The starting design was an antibody Fv modelled against the FAD assembly factor SdhE from Spongiibacteraceae, with both chains gathered around one target loop and its flanking helices.

Target: MYTENEIKRIYWGCRRGMLELDLVMVPFFEQRFRQLAERDQQRFVRLLECEDTQLFQWFLGKEQPEDADLAAIVEAINAFSKGTAP

Starting design: VH: QVQLVQSGAEVKKPGSSVKVSCKASGGTFSSYVTSWVRQAPGQGLEWMGGILVIKGIANYAQKFQGRVTITADESTSTAYMELSSLRSEDTAVYYCARHEYSESGSSGRRYNYRGIWGQGTTVTVSS VL: QSALTQPASVSASPGQSITISCTGTSSDDGLIPYVSWYQQHPGKAPKLLIFDVSNRPSGVSHRFSGSKSGNTASLTISGLQAEDEADYYCASIAMYSPLVFGTGTKVTVL

Folding the sequences together gives this model.
């Protein structure tokens, strides 16, 4: 379980300075992260270590992660984006 | 070369709505966020929100939540911003804008951003 | 609701250098990430001068430079010219907004 200071650090990790990524990652983090199982939270935190170019290709669906843990959390994020269209 | 061309000036009465268009030409539309930024007379720039068409995601600044709707038509490469319940304080120039990066095939994405702005649309709210 | 504070105005004579500060109130890591700077002449759309703290887009004069130290970013204009008379805005990320602009600085060339 993450402390409030750790949550703030993870939040800042979602703010990539590329609006295309921010608009995908930040809503997911704000609305789902605290409710994720610990395993999925760890997957999300690990995803933040990936490069922006790679993240964008995964979120566009043009590529898929080879790593099963990253693939799982990318799928969850993409499902959230599709299912929560404003 | 990418260009953003906006619809013309509007004069509106308080309580009405305005819808401004922003047509992109000469580049990819759906993969980039199109932002809307306004500037009241003599005031600074204020981000209103943006849309990432390929994911169907619009995001709004808290100040405008509930009054602004940002949409897009991918077939015409046009983004729209609609502001409702207009007040005199909404008198401003409304810009659409986006950042683009160079697709150099390296990690140079962040180092080659280009800022692209529409020409602005003056909206005047008066009785 | 700007989270980035700039001086309201700065003035100097042609040929001098000026520096415009941009100070954030959201500084969990003590930094203002991905700061950009825009120049705006009256009646015109803003023009991007600097992105990601210190990078110049193609076509922007080398007289414009950017830097950052702690929670403060700076735009420096060296060799000030008459056409540099304009409004200047920084922009960055805030804790609760994906994009926020600074309060703006009017540069006057004396």
């Amino acid at each position: 379980m993450y402390t409030e200071n750790e949550i703030k650090r993870i939040y800042w990790g979602c703010r990539r300075g590329m609006l295309e990524l921010d608009l995908v990652m930040v809503p997911f983090f704000e609305q789902r992260f605290r409710q994720l199982a610990e395993r999925d939270q760890q997957r999300f935190v690990r995803l933040l270590e990936c490069e922006d170019t790679q993240l964008f290709q995964w979120f566009l669906g043009k590529e898929q992660p080879e790593d099963a843990d990253l693939a799982a959390i990318v799928e969850a994020i993409n499902a959230f984006s599709k299912g929560t269209a404003p | 070369q990418v260009q953003l061309v906006q619809s013309g000036a509007e004069v509106k009465k308080p309580g009405s709505s305005v819808k401004v268009s922003c047509k992109a030409s000469g580049g990819t539309f759906s993969s980039y966020v199109t932002s809307w930024v306004r500037q009241a007379p003599g005031q600074g720039l204020e981000w209103m929100g943006g849309i990432l068409v390929i994911k169907g995601i619009a995001n709004y600044a808290q100040k405008f939540q509930g009054r602004v709707t940002i949409t897009a038509d991918e077939s015409t490469s046009t983004a729209y911003m609609e502001l409702s319940s207009l007040r005199s304080e909404d008198t401003a120039v409304y810009y659409c804008a986006r950042h683009e990066y160079s697709e150099s095939g390296s990690s140079g994405r962040r180092y080659n951003y280009r800022g692209i702005w529409g020409q602005g649309t003056t909206v005047t709210v008066s009785s | 609701q700007s989270a980035l504070t700039q001086p309201a105005s700065v003035s100097a004579s042609p040929g001098q250098s000026i520096t415009i500060s941009c100070t954030g109130t959201s500084s969990d890591d003590g930094l203002i990430p991905y700061v950009s700077w825009y120049q705006q002449h009256p009646g015109k759309a803003p023009k991007l001068l600097i992105f990601d703290v210190s990078n110049r887009p193609s076509g922007v004069s080398h007289r414009f430079s950017g830097s950052k130290s702690g929670n403060t970013a700076s735009l420096t204009i060296s060799g000030l010219q008459a056409e540099d008379e304009a409004d200047y805005y920084c922009a960055s990320i805030a804790m609760y907004s994906p994009l926020v602009f600074g309060t703006g600085t009017k540069v006057t060339v004396l």

Binder residues carry a VH or VL prefix and are numbered sequentially along each chain; unprefixed residues belong to the target. VH covered the helical residues Leu19, Glu20, Leu23 and Val24 and reached Phe59, Leu60 and Asn78. VL lay against Trp12 and the loop from Arg15 to Gly17. All structures and effects on binding were computational predictions, not measurements.

In trial 1, predicted binding strength for the VH Tyr111Arg and VH Tyr113Arg variant was higher than for the starting design. Neither CDR-H3 tyrosine had held a steady contact. VH Arg111 formed a salt bridge with Asp52, VH Arg113 grazed Gly17, and VH Tyr32 settled against Glu20. Charge pairing was a plausible cause, although the edits were not separated. This variant became the reference, the best design so far and the basis for further edits.

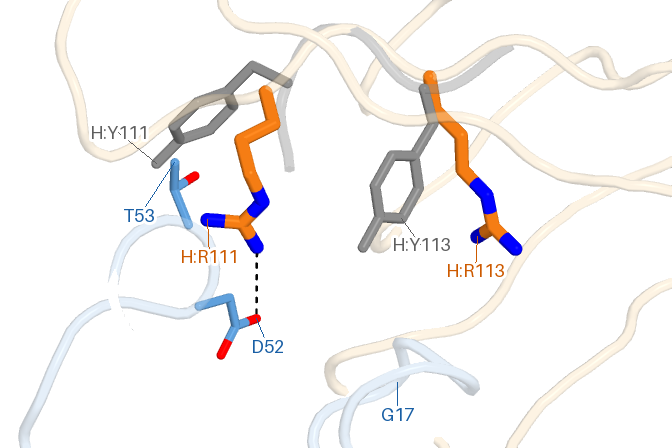
VH Tyr111Arg and VH Tyr113Arg are overlaid near Gly17, Asp52 and Thr53, with old side chains gray, new ones orange and target residues blue. Each close-up shows one of several predicted models, with close polar atoms joined by dashes; the description keeps to bonds found in a majority of the models.

In trial 2, incorporating VH Val33Tyr was predicted to reduce affinity sharply. The CDR-H1 valine had nestled against Leu19, Glu20 and Leu23, with a backbone hydrogen bond to Glu20. The variant could not be placed reliably on the target, suggesting that the site had no room for an aromatic ring.

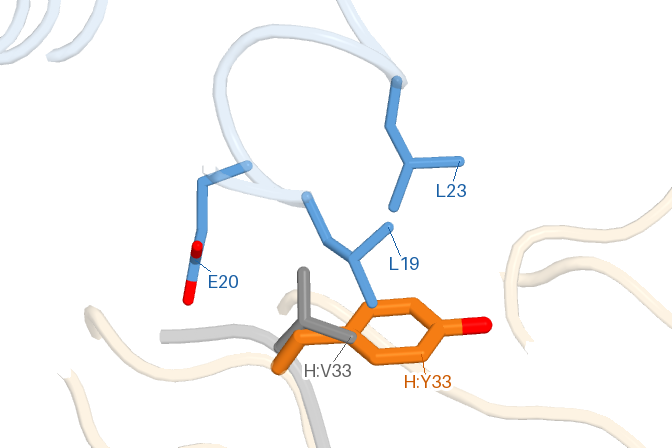
VH Val33Tyr is shown with Leu19, Glu20 and Leu23.

Per the model, trial 3's VH Val33Arg, VH Asn59Phe and VL Asp29Ile probably lowered affinity greatly. VH Asn59 had shared Leu23 with VH Val33, while VL Asp29 had only brushed Trp12. No dependable complex emerged. Crowding at VH position 33 would fit both this result and the preceding one, but the other edits may have contributed.

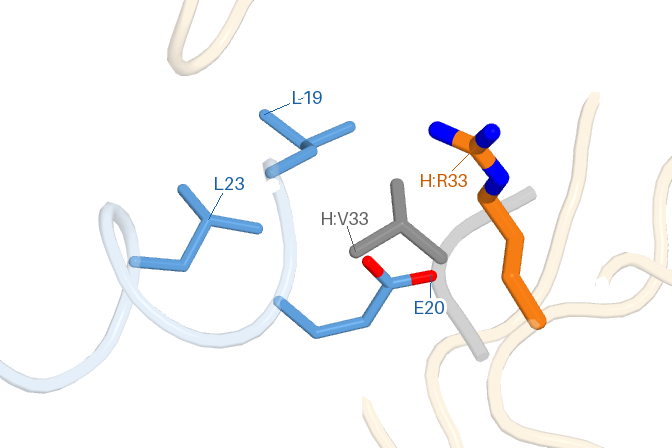
VH Val33Arg is shown with Leu19, Glu20 and Leu23.

In trial 4, VH Ser31Trp with VH Ile54Thr likely left modelled complex formation about the same. Both positions contacted Leu60 before and after, and the tryptophan also reached Lys62. This patch appeared to accept changes in size and polarity without rewarding them, and the reference was kept.

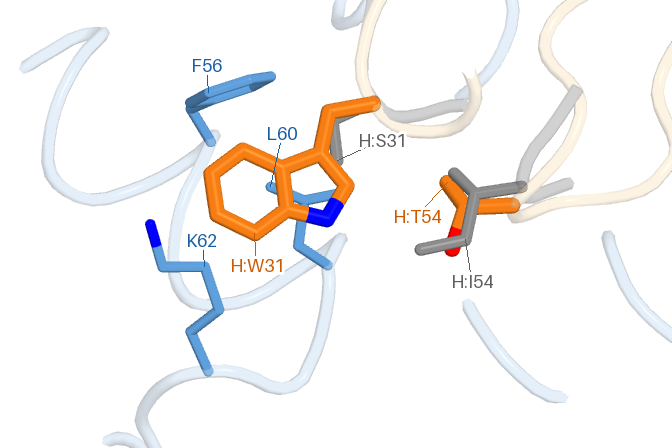
VH Ser31Trp and VH Ile54Thr appear with Phe56, Leu60 and Lys62.

In trial 5, VL Ser97Gln left the Fv a roughly equal predicted binder. This CDR-L3 position lost its backbone hydrogen bond to Arg15 and made no steady replacement, while VL Pro98 gained contact with Leu23. The two changes may have offset each other, and the edit was not retained.

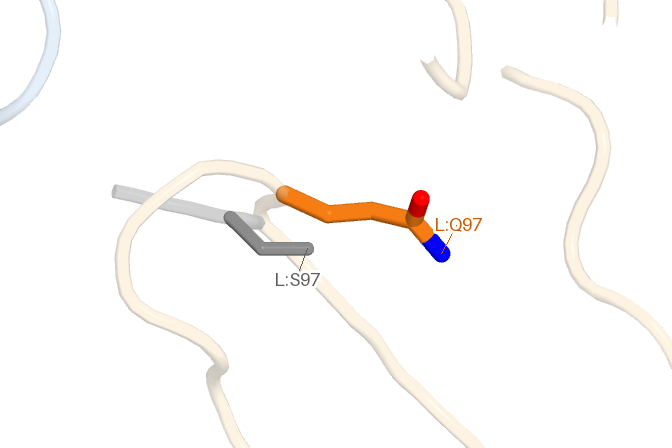
VL Ser97Gln is shown with the old binder laid onto the new pose.

In trial 6, VH Tyr32Trp, VH Gly56Leu and VH Arg113Tyr seemed to diminish computed affinity. VH Tyr32 had rested against Glu20 and Phe56, whereas the tryptophan only skimmed Glu20. VH Leu56 gained a faint touch on Ala85 and Pro86, and VH position 113 lost its touch on Gly17. Contacts formed elsewhere with Phe56, Leu19 and Lys8, but the hydrogen bonds from VH Val33 to Glu20 and VH Lys55 to Asn78 disappeared, and VH Ile57 left Val24. The added bulk may have unseated VH.

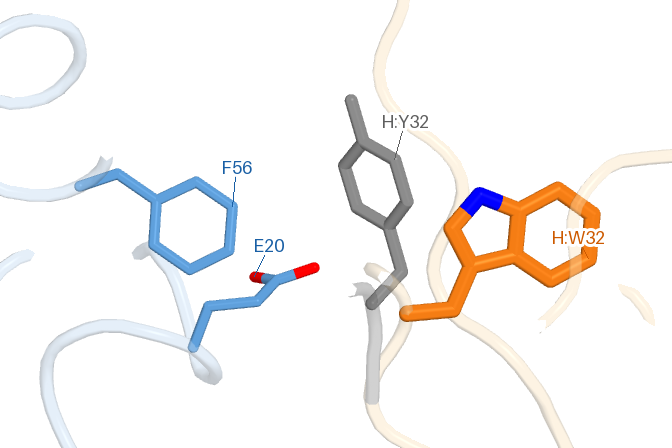
VH Tyr32Trp is shown with Glu20 and Phe56.

In trial 7, predicted binding strength for the VH Tyr32Asn and VL Ser97Asp variant was lower than for the reference. The asparagine hydrogen-bonded to Glu20 but gave up the ring's packing against Glu20 and Phe56. The aspartate barely reached Arg15, losing the backbone hydrogen bond and forming no salt bridge. These losses apparently outweighed the gains, which included contact between VL Pro33 and Trp12.

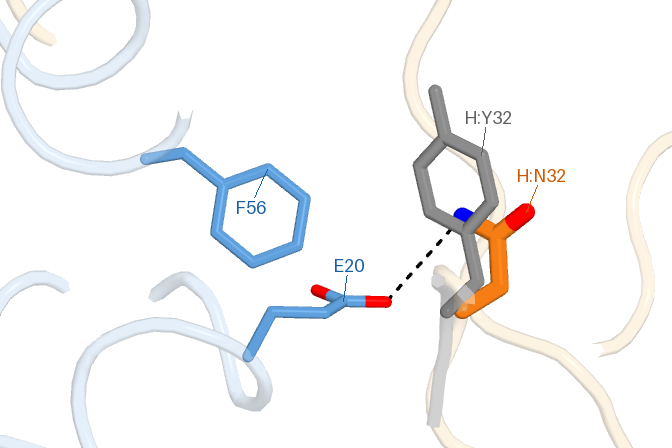
VH Tyr32Asn is shown with Glu20 and Phe56.

In trial 8, incorporating VH Leu52Asn, VH Ile54Thr and VH Gly108Asp reduced predicted affinity severely. The original residues had contacted Glu20, Leu60 and, marginally, Glu51, respectively; the variant had no trustworthy placement. VH Thr54 had been tolerated in trial 4, so likelier causes were the lost leucine packing or an acid introduced near Glu51.

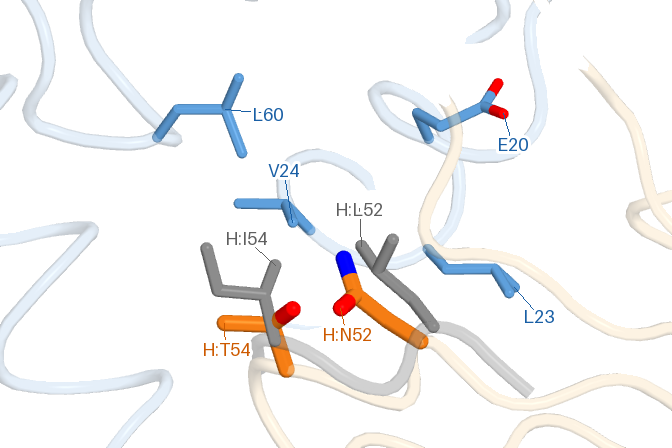
VH Leu52Asn and VH Ile54Thr appear with Glu20, Leu23, Val24 and Leu60.

Per the model, trial 9's VH Lys55Gln and VL Leu31Trp probably did not alter affinity. Like the lysine, the glutamine hydrogen-bonded to Asn78 and the Phe59 backbone. It traded packing against Phe59 for Val24 and Ser81, also bonding to the latter. The tryptophan met Trp12, where the leucine had made no steady contact, and VL Pro98 reached Leu23. The contacts did not explain the lack of gain, and the reference stood.

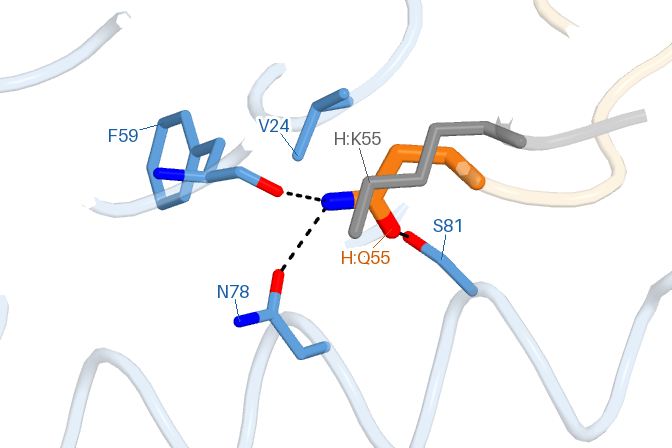
VH Lys55Gln is shown with Val24, Phe59, Asn78 and Ser81.

In trial 10, VH Tyr32Ile, VH Leu52Ile and VL Tyr34Arg strongly disfavored modelled complex formation. Both VH residues had bordered Glu20, and VL Tyr34 had lain against Arg16 and Gly17. No reliable binding geometry remained. An arginine beside Arg16 could have been repelled, and the β-branched isoleucines could have fitted poorly, but neither effect was isolated.

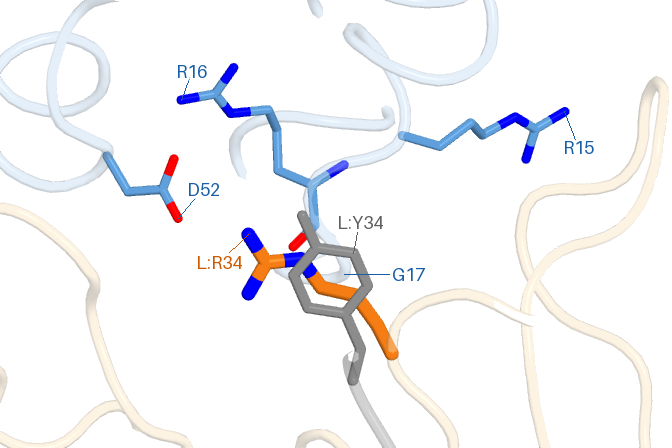
VL Tyr34Arg is shown with Arg15, Arg16, Gly17 and Asp52.

In trial 11, VL Ala94Gly and VL Met95Lys left the Fv a stronger predicted binder. The alanine had only brushed Trp12 and Arg15, whereas the glycine made a backbone hydrogen bond to Arg15. The lysine gave up the methionine's packing against Tyr11 and Trp12 and merely grazed Arg15, and the VH Arg111 salt bridge was lost. CDR-L3 may have settled more comfortably, though the contacts explained the gain only partly. Both edits entered the reference.

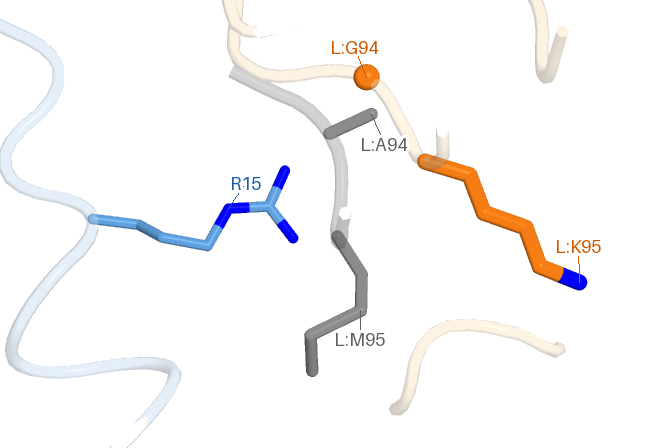
VL Ala94Gly and VL Met95Lys are overlaid near Arg15.

In trial 12, VH Ser31Asp, VH His99Asp and VH Tyr101Ser seemed to enhance computed affinity. VH Asp31 exchanged contact with Leu60 for light touches on Glu20 and Phe56. VH position 99 lost a marginal contact with Glu20, and VH position 101 left Met18 and Thr53. The gains lay elsewhere: VH Arg111 regained its salt bridge with Asp52, VH Asn112 bonded backbone to backbone with Gly17, and VL Lys95 made a backbone hydrogen bond to Arg15. Smaller side chains may have let CDR-H3 reseat. All three edits were carried forward.

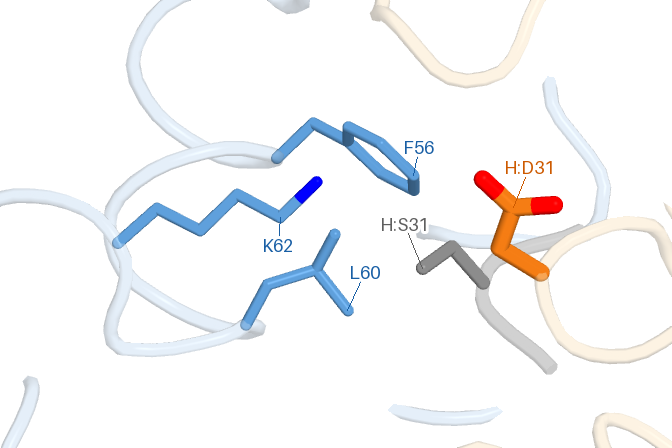
VH Ser31Asp is shown with Phe56, Leu60 and Lys62.

In trial 13, predicted binding strength for the VL Pro98Leu variant was higher than for the reference. The proline had contacted Leu19; the leucine also reached Asp22, Leu23 and Val26 and made a backbone hydrogen bond to Arg15. Leucine offers greater nonpolar reach and a backbone NH that proline lacks, and both plausibly helped. VL Ile93 lost contact with Gly17 and VL Lys95 its bond to Arg15, but the variant became the reference.

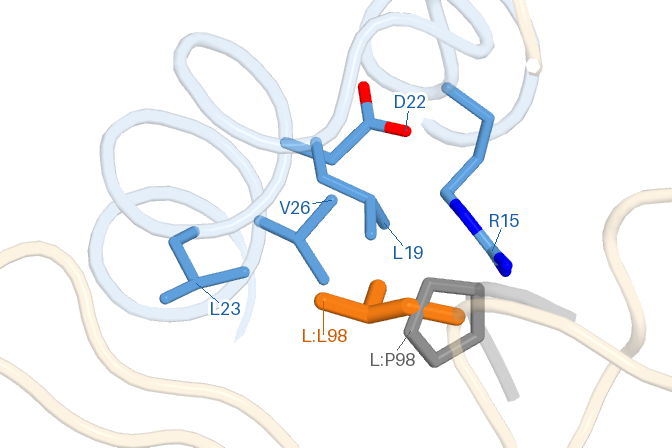
VL Pro98Leu is shown with Arg15, Leu19, Asp22, Leu23 and Val26.

In trial 14, incorporating VH Arg110Gly was predicted to leave affinity essentially unaltered. This arginine had paired with Asp52 in the starting design but by now only grazed Met18, and the glycine only grazed Gly17. With VH Arg111 engaging Asp52, the side chain seemed dispensable. The reference was unchanged.

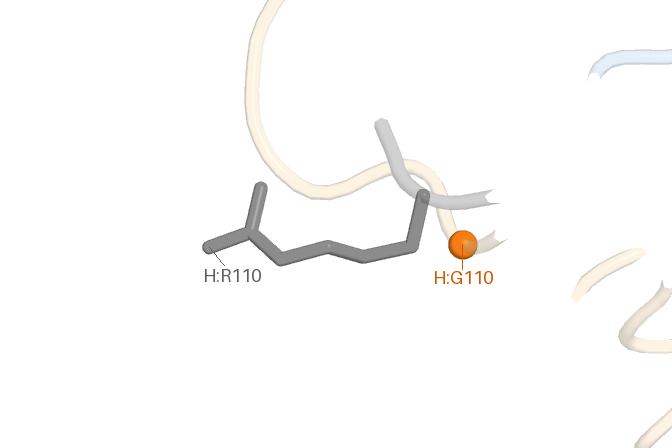
VH Arg110Gly is shown in close-up.

Per the model, trial 15's VL Asp29Val and VL Gly94Ala probably lowered affinity. The aspartate had lain against Lys8, whereas the valine only skimmed Trp12, and VL Leu31 lost its contact with Trp12. VL Ala94 kept the backbone hydrogen bond to Arg15, so that bond did not require glycine, and VL Lys95 gained one to Tyr11. Removing a negative charge near Lys8 may have mattered, though the alanine could not be excluded.

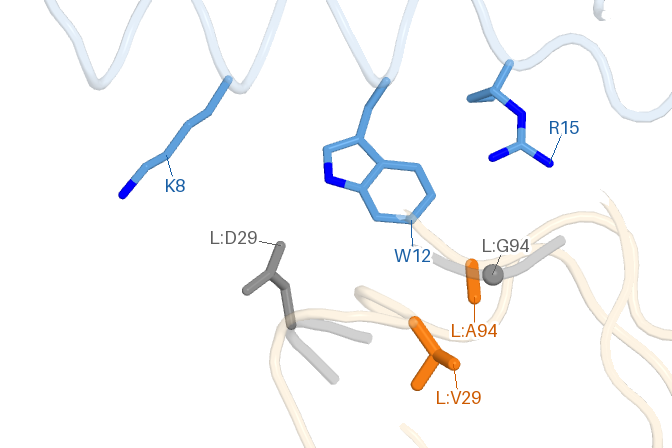
VL Asp29Val and VL Gly94Ala appear with Lys8, Trp12 and Arg15.

The best design overall came from trial 13 and was predicted to bind far better than the start, with a confidently modelled interface. It carried Ser31Asp, His99Asp, Tyr101Ser, Tyr111Arg and Tyr113Arg in VH, and Ala94Gly, Met95Lys and Pro98Leu in VL.

Final design: VH: QVQLVQSGAEVKKPGSSVKVSCKASGGTFSDYVTSWVRQAPGQGLEWMGGILVIKGIANYAQKFQGRVTITADESTSTAYMELSSLRSEDTAVYYCARDESSESGSSGRRRNRRGIWGQGTTVTVSS VL: QSALTQPASVSASPGQSITISCTGTSSDDGLIPYVSWYQQHPGKAPKLLIFDVSNRPSGVSHRFSGSKSGNTASLTISGLQAEDEADYYCASIGKYSLLVFGTGTKVTVL

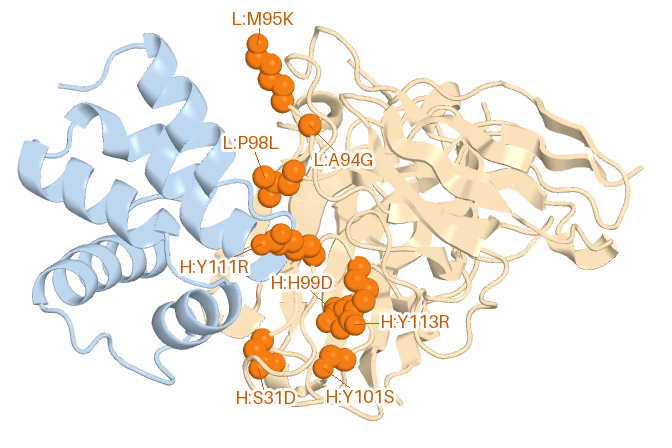
The final complex is shown with the target pale blue, the binder pale orange and side chains changed from the start as orange spheres.

The predictions favored aliphatic side chains against the helix bearing Leu19 and Leu23: a compact valine at VH 33, supported by VH Leu52 and VH Ile57, and a leucine at VL 98, the only gain traced to a single edit. The adjoining target loop was held by backbone hydrogen bonds from VL Gly94, VL Ser97 and VL Leu98 to Arg15 and from VH Asn112 to Gly17, with aromatic VL Tyr34 alongside. Around this core, the favored design placed complementary charges, with VH Arg111 at Asp52, VH Arg109 at Glu20 and VL Asp29 near Lys8. A hydrogen-bond donor, lysine or glutamine, suited VH 55. The predictions argued against bulk at VH 33 and, from combined edits only, against replacing VH Tyr32, VH Leu52, VL Asp29 or VL Tyr34. Variants with tryptophan at VH 31 or VL 31 added contact without predicted benefit.